Client: An isoleucine on a helix of the bacterial chemotaxis protein CheW lies against two side chains of my 86-residue minibinder.

The target is: MSNQLQLQMKDFVQVVSFKLHEEEYAIEITKAKEIILVEGVTRVPQMPDFIEGIINLRGNVIPVIDLRKRFGLPVSALDEQSRIVVTRMESKIIGLIVDSVSQVMKVPKSQIQEPPETIAGLAGEYLLGIGRVEERMILLLDTEKILKSNEEIVLNSCSQPQQKESGNE

The starting binder is: PLRMYDFARRLAERAGFRFDSVAVSPDGDDLLVIATGDDLRFLLFPDGEGYLLHIEGPAEIEIPVPDLSEETLARVDRAFEELLSQ

Consultant: Every structure and binding effect here is a computed prediction, not a measurement. Each binder variant is built on, and compared with, the best design so far, the incumbent.

Client: Binder Arg41, on strand 3, hydrogen-bonds to the backbone of CheW's Thr30 and Ala32, while Glu62, on strand 5, pairs with CheW's Lys10. Does R41F with E62D strengthen or weaken the modelled complex?

Consultant: Weakens it, leaving no reliable pose. Phenylalanine cannot donate those bonds and aspartate has less reach, so either mutation could be responsible.

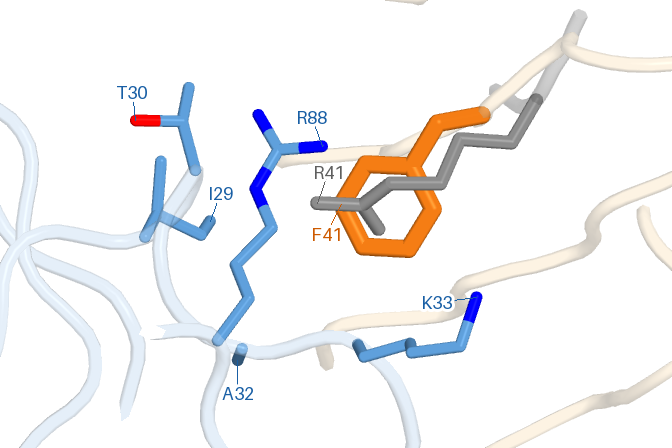
R41F overlaid on the incumbent's pose near CheW's Thr30 and Ala32, with the old side chain gray, the new orange and target residues blue. These views use one predicted model apiece and draw its polar contacts as dashes; a bond that most other predictions lack is treated as absent in the text.

Client: Would R41M alone, replacing that same arginine, hurt the predicted grip?

Consultant: Yes, it would weaken it, and placement is again uncertain. Arginine's hydrogen bonds probably outweigh any repulsion from CheW's nearby Arg88.

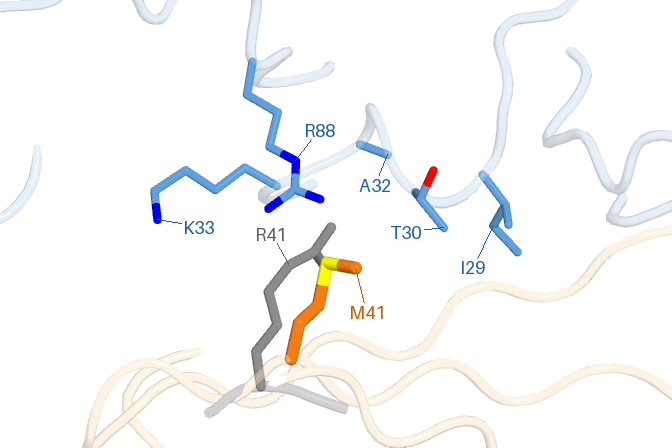
R41M overlaid near CheW's Thr30, Ala32 and Arg88.

Client: Binder Ser21, on strand 1, touches CheW's Glu34 and bonds to its Ile35 backbone. Leu31, on strand 2, meets CheW's Ser102 and Gln103. Is S21K with L31I expected to keep, gain or lose binding?

Consultant: Likely to lose it. No dependable pose emerges; lysine may crowd the serine's spot, though isoleucine could also contribute.

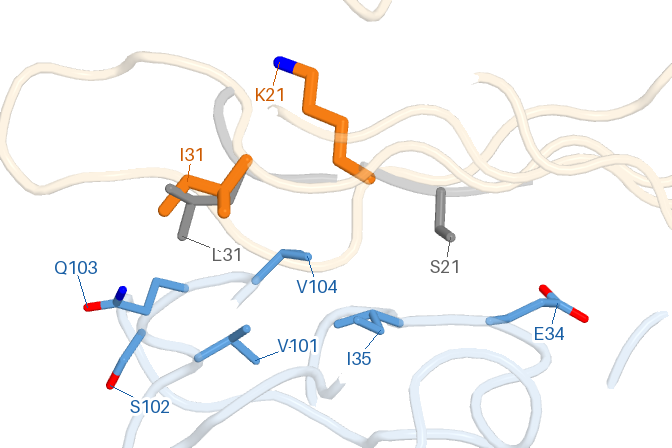
S21K and L31I overlaid near CheW's Glu34, Ile35 and Ser102.

Client: What is your estimate for L31K alone, replacing the leucine against CheW's Ser102 and Gln103?

Consultant: It weakens binding, by this estimate. The binder finds no convincing position, perhaps because a charge suits that packing poorly.

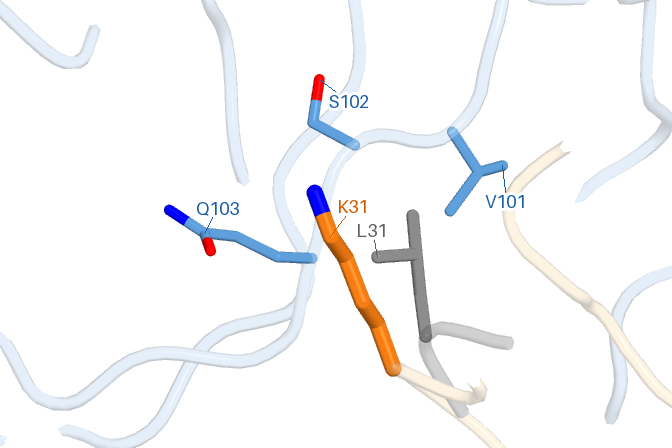
L31K beside CheW's Ser102 and Gln103.

Client: Binder Ile34, on strand 2, rests against CheW's Ala32 and Lys33. Would I34A, with S21M and R41Y at the backbone-bonding positions, tighten or loosen the grip?

Consultant: Loosen it, in the prediction, with no trustworthy pose. Lost packing or lost hydrogen bonds could explain that.

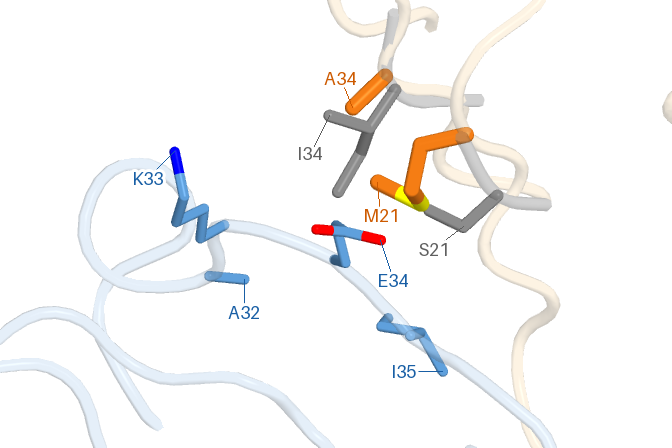
S21M and I34A overlaid near CheW's Ala32 through Ile35.

Client: Binder Arg18, on strand 1, lies against CheW's similarly charged Arg58. Does R18W strengthen or weaken the predicted complex?

Consultant: Weakens it, and the docking becomes uncertain. Removing a repulsion evidently isn't enough; tryptophan may fit worse than flexible arginine.

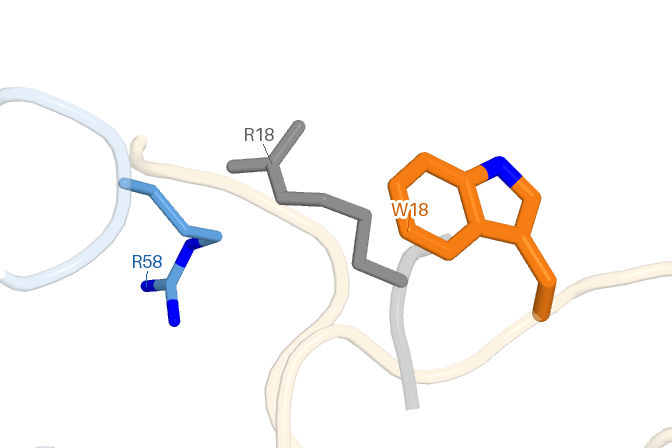
R18W overlaid near CheW's Arg58.

Client: Binder Glu56, on strand 4, touches CheW's Thr30 and forms a salt bridge with its Arg88, as Glu62 does with its Lys10. Would E56D with E62W hurt the grip?

Consultant: Yes, predicted binding weakens, without a clear pose. Both bridges may suffer, but the mutations' effects cannot be separated.

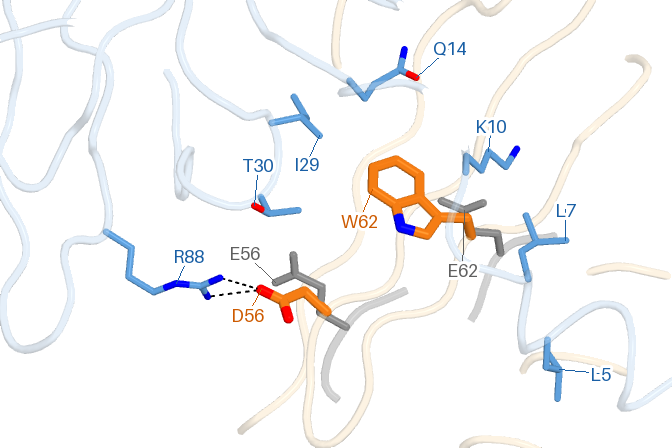
E56D and E62W with CheW's Lys10, Thr30 and Arg88.

Client: Binder Leu43, on strand 3, contacts that helix isoleucine, CheW's Ile29. Is L43Y expected to keep, gain or lose binding?

Consultant: Likely to gain, making it the incumbent. Tyr43 lies against CheW's Ile29 and Thr30 and takes over binder Arg41's bonds to the Thr30 and Ala32 backbone. A ring tipped with a hydroxyl apparently suits a greasy patch edged by exposed backbone.

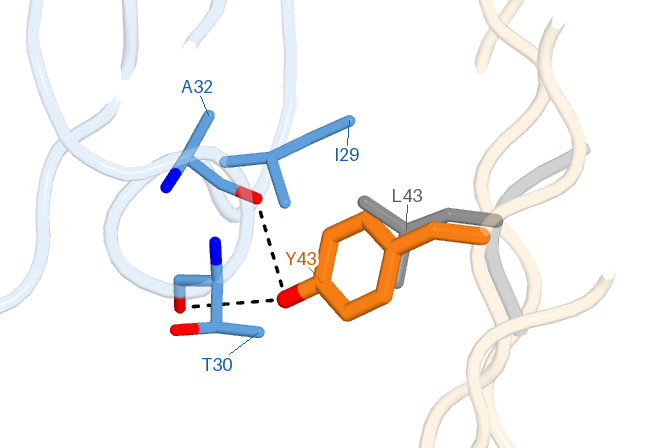
L43Y beside CheW's Ile29, Thr30 and Ala32.

Client: Binder His54, on strand 4, touches CheW's Thr30; Ile61 on strand 5 and Asp77 on helix 2 have no steady partners. What is your estimate for H54F, I61Y and D77E together?

Consultant: Stronger binding, by this estimate, so all three carry forward. Phe54 covers CheW's Ile29 and Thr30, Tyr61 reaches its Gln6, and Glu77 stays unengaged. Binder Tyr43 shifts a backbone bond from Thr30 to Ile29. Added aromatic packing plausibly helps, though no mutation is isolated.

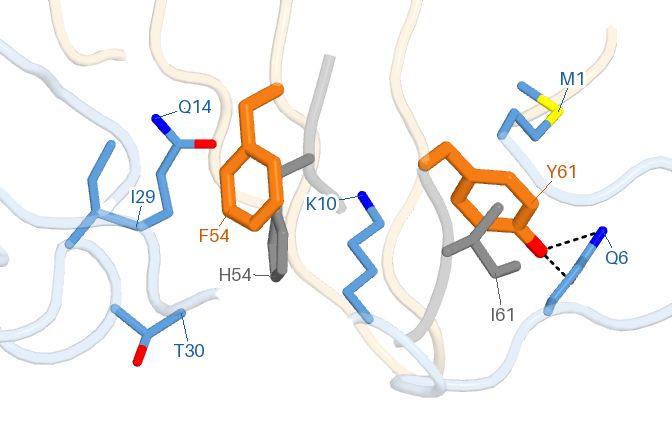
H54F and I61Y with CheW's Gln6, Ile29 and Thr30.

Client: Binder Tyr43 now bonds to CheW's Ile29 and Ala32, Glu56 pairs with its Arg88, and Glu60, on strand 5, grazes its Gln8 and Thr30. Would Y43W, E56R and E60Y tighten or loosen the grip?

Consultant: Loosen it greatly, as modelled, leaving no credible pose. Tryptophan lacks the hydroxyl, and arginine would face a positive charge; either may contribute.

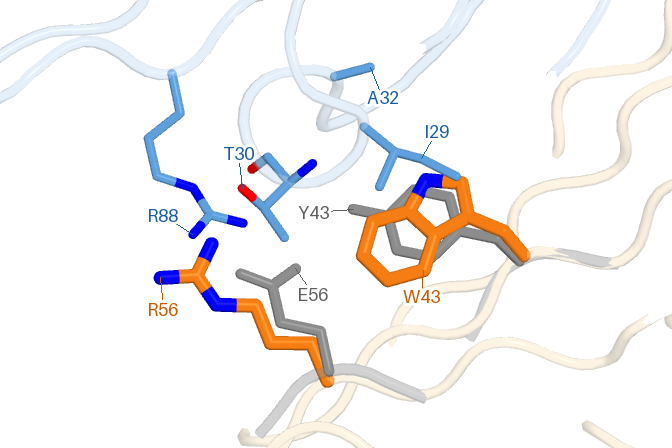
Y43W and E56R overlaid near CheW's Ile29, Ala32 and Arg88.

Client: Binder Phe45, on strand 3, meets CheW's Gln14, Ile29 and Val104; Phe54 covers its Ile29 and Thr30, and Ile34 its Lys33. Do I34V, F45L and F54T strengthen or weaken the predicted complex?

Consultant: Weaken it severely, with no settled placement. All three side chains shrink, possibly stripping the cover from CheW's Ile29.

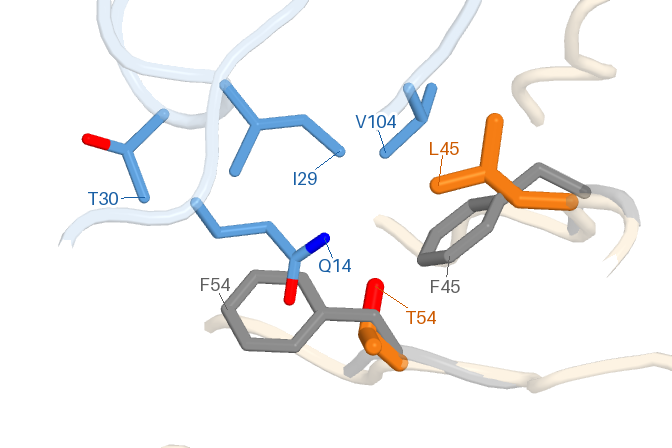
F45L and F54T overlaid near CheW's Ile29, Thr30 and Val104.

Client: Binder Phe42, on strand 3, makes no lasting target contact. Would F42W hurt the grip?

Consultant: Yes, computed binding weakens. Tryptophan makes none either, so contacts don't explain it; extra bulk might disturb the binder's fold.

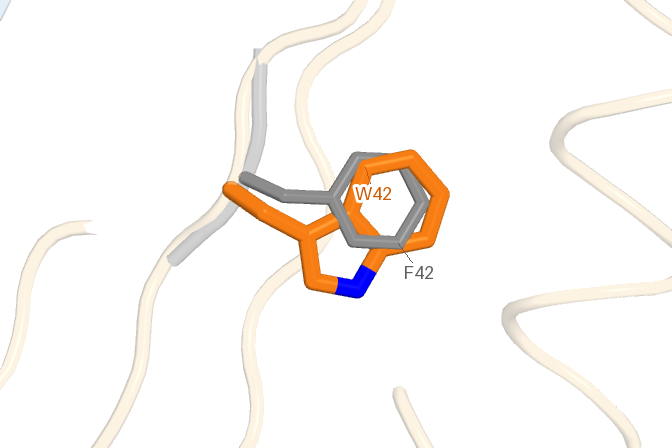
F42W, with no target residue close enough to draw.

Client: Binder Tyr5, on helix 1, and Ala59, in a loop, also lack steady contacts. Is Y5S with A59E expected to keep, gain or lose binding?

Consultant: Likely to gain, and both join the incumbent. Glu59 leans on CheW's Leu7, perhaps extending the interface, although Ser5 could matter indirectly.

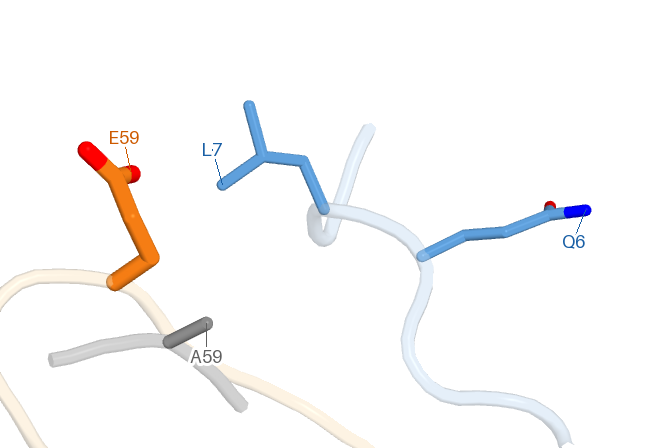
A59E beside CheW's Gln6 and Leu7.

Client: What is your estimate for L2R with E13R, in the binder's opening loop and helix 1, where neither old residue engages CheW?

Consultant: Binding strengthens, by this estimate, and both are kept. Neither arginine makes steady contact, and binder Ala23 leaves CheW's Val101, so the gain is unexplained.

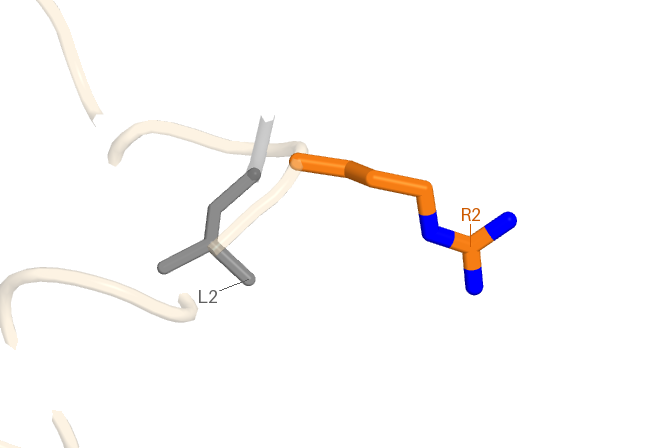
L2R, with no target residue within drawing range.

Client: Would E56H, replacing the glutamate against CheW's Thr30 and Arg88, tighten or loosen the predicted grip?

Consultant: Neither, likely, so the incumbent stays. Histidine still touches Thr30 without the salt bridge, suggesting that bridge is dispensable.

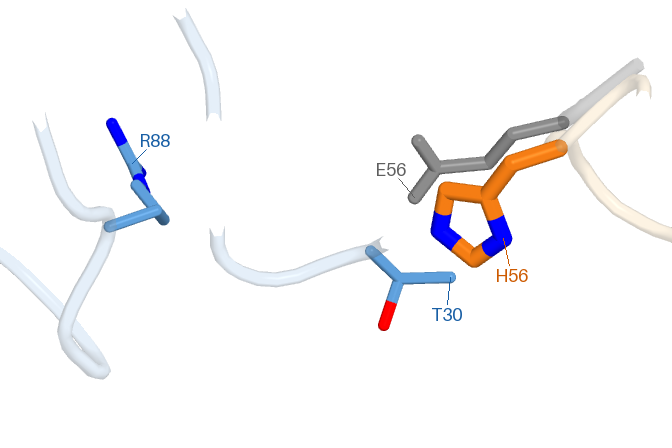
E56H beside CheW's Thr30 and Arg88.

Client: Does S21M alone, replacing the serine bonded to CheW's Ile35 backbone, strengthen or weaken the modelled complex?

Consultant: Weakens it sharply. Methionine touches CheW's Glu34 and Ile36 but loses that bond. Binder Leu32 also leaves CheW's Val16, and Tyr43 loses its bond to CheW's Ala32. The longer side chain probably pries the surfaces apart.

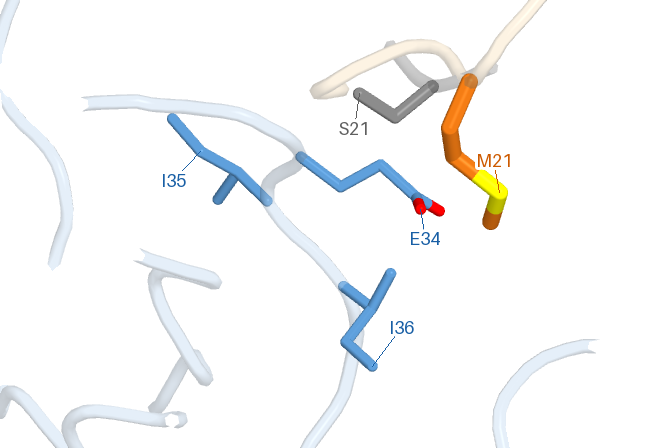
S21M beside CheW's Glu34, Ile35 and Ile36.

Client: Binder Leu52, on strand 4, only brushes CheW's Gln14 and Lys106. Would L52Q hurt the grip?

Consultant: No, predicted binding holds steady, and the incumbent remains. Glutamine finds no stable partner, so this position seems peripheral.

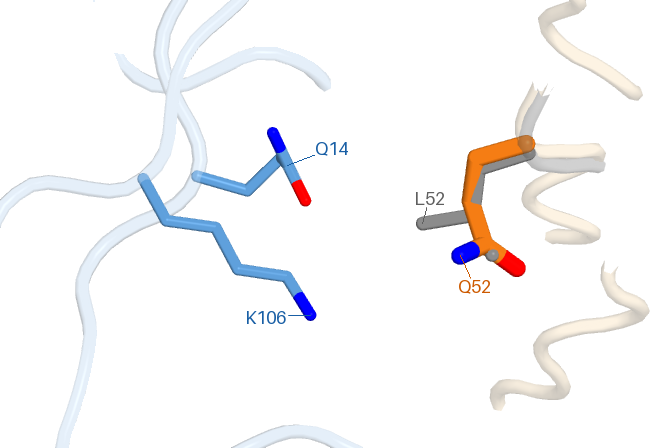
L52Q near CheW's Gln14 and Lys106.

Client: Binder Pro26, in a loop, rests on CheW's Gln81, and Glu56 still pairs with its Arg88. Is P26K with E56Q expected to keep, gain or lose binding?

Consultant: Likely to keep it, so neither is adopted. Lys26 adds a backbone hydrogen bond with Gln81, while Gln56 touches CheW's Thr30 without the bridge. Small gains and losses may cancel.

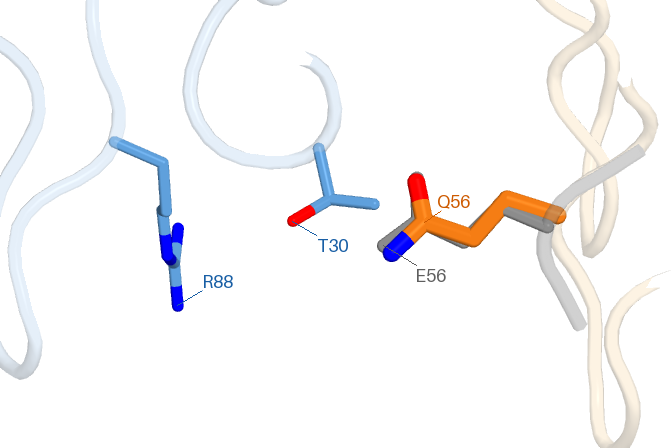
E56Q beside CheW's Thr30 and Arg88.

Client: Which design comes out best?

Consultant: The one carrying L2R, Y5S, E13R, L43Y, H54F, A59E, I61Y and D77E. Its predicted binding is far better than the start's, with a confidently modelled interface.

Its sequence is: PRRMSDFARRLARRAGFRFDSVAVSPDGDDLLVIATGDDLRFYLFPDGEGYLLFIEGPEEYEIPVPDLSEETLARVERAFEELLSQ

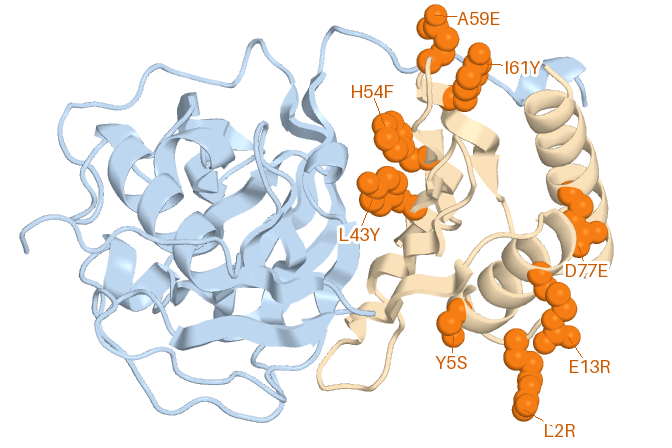
The final complex, with CheW pale blue, the binder pale orange and mutated side chains as orange spheres.

Client: So what does CheW want from a binder?

Consultant: The predictions favor aromatics around its Ile29: phenylalanines at binder positions 45 and 54, and a tyrosine at 43 that also bonds to CheW's backbone. They favor small, hydrogen-bonding Ser21 against CheW's Ile35, with hydrophobic binder Leu32 and Ile34 alongside. Binder strand 5 runs along CheW's N-terminal segment, with Tyr61 packing there and Glu60 and Glu62 pairing backbone to backbone with its Gln8 and Gln6.

Binder positions 26, 52 and 56 appear to tolerate some change. The predictions argue against bulk at 21, lysine at 31, tryptophan at 18 or 42, and removing Arg41 while it supplies the backbone bonds. They also disfavor disturbing the aromatic trio, though that evidence comes only from combined mutations.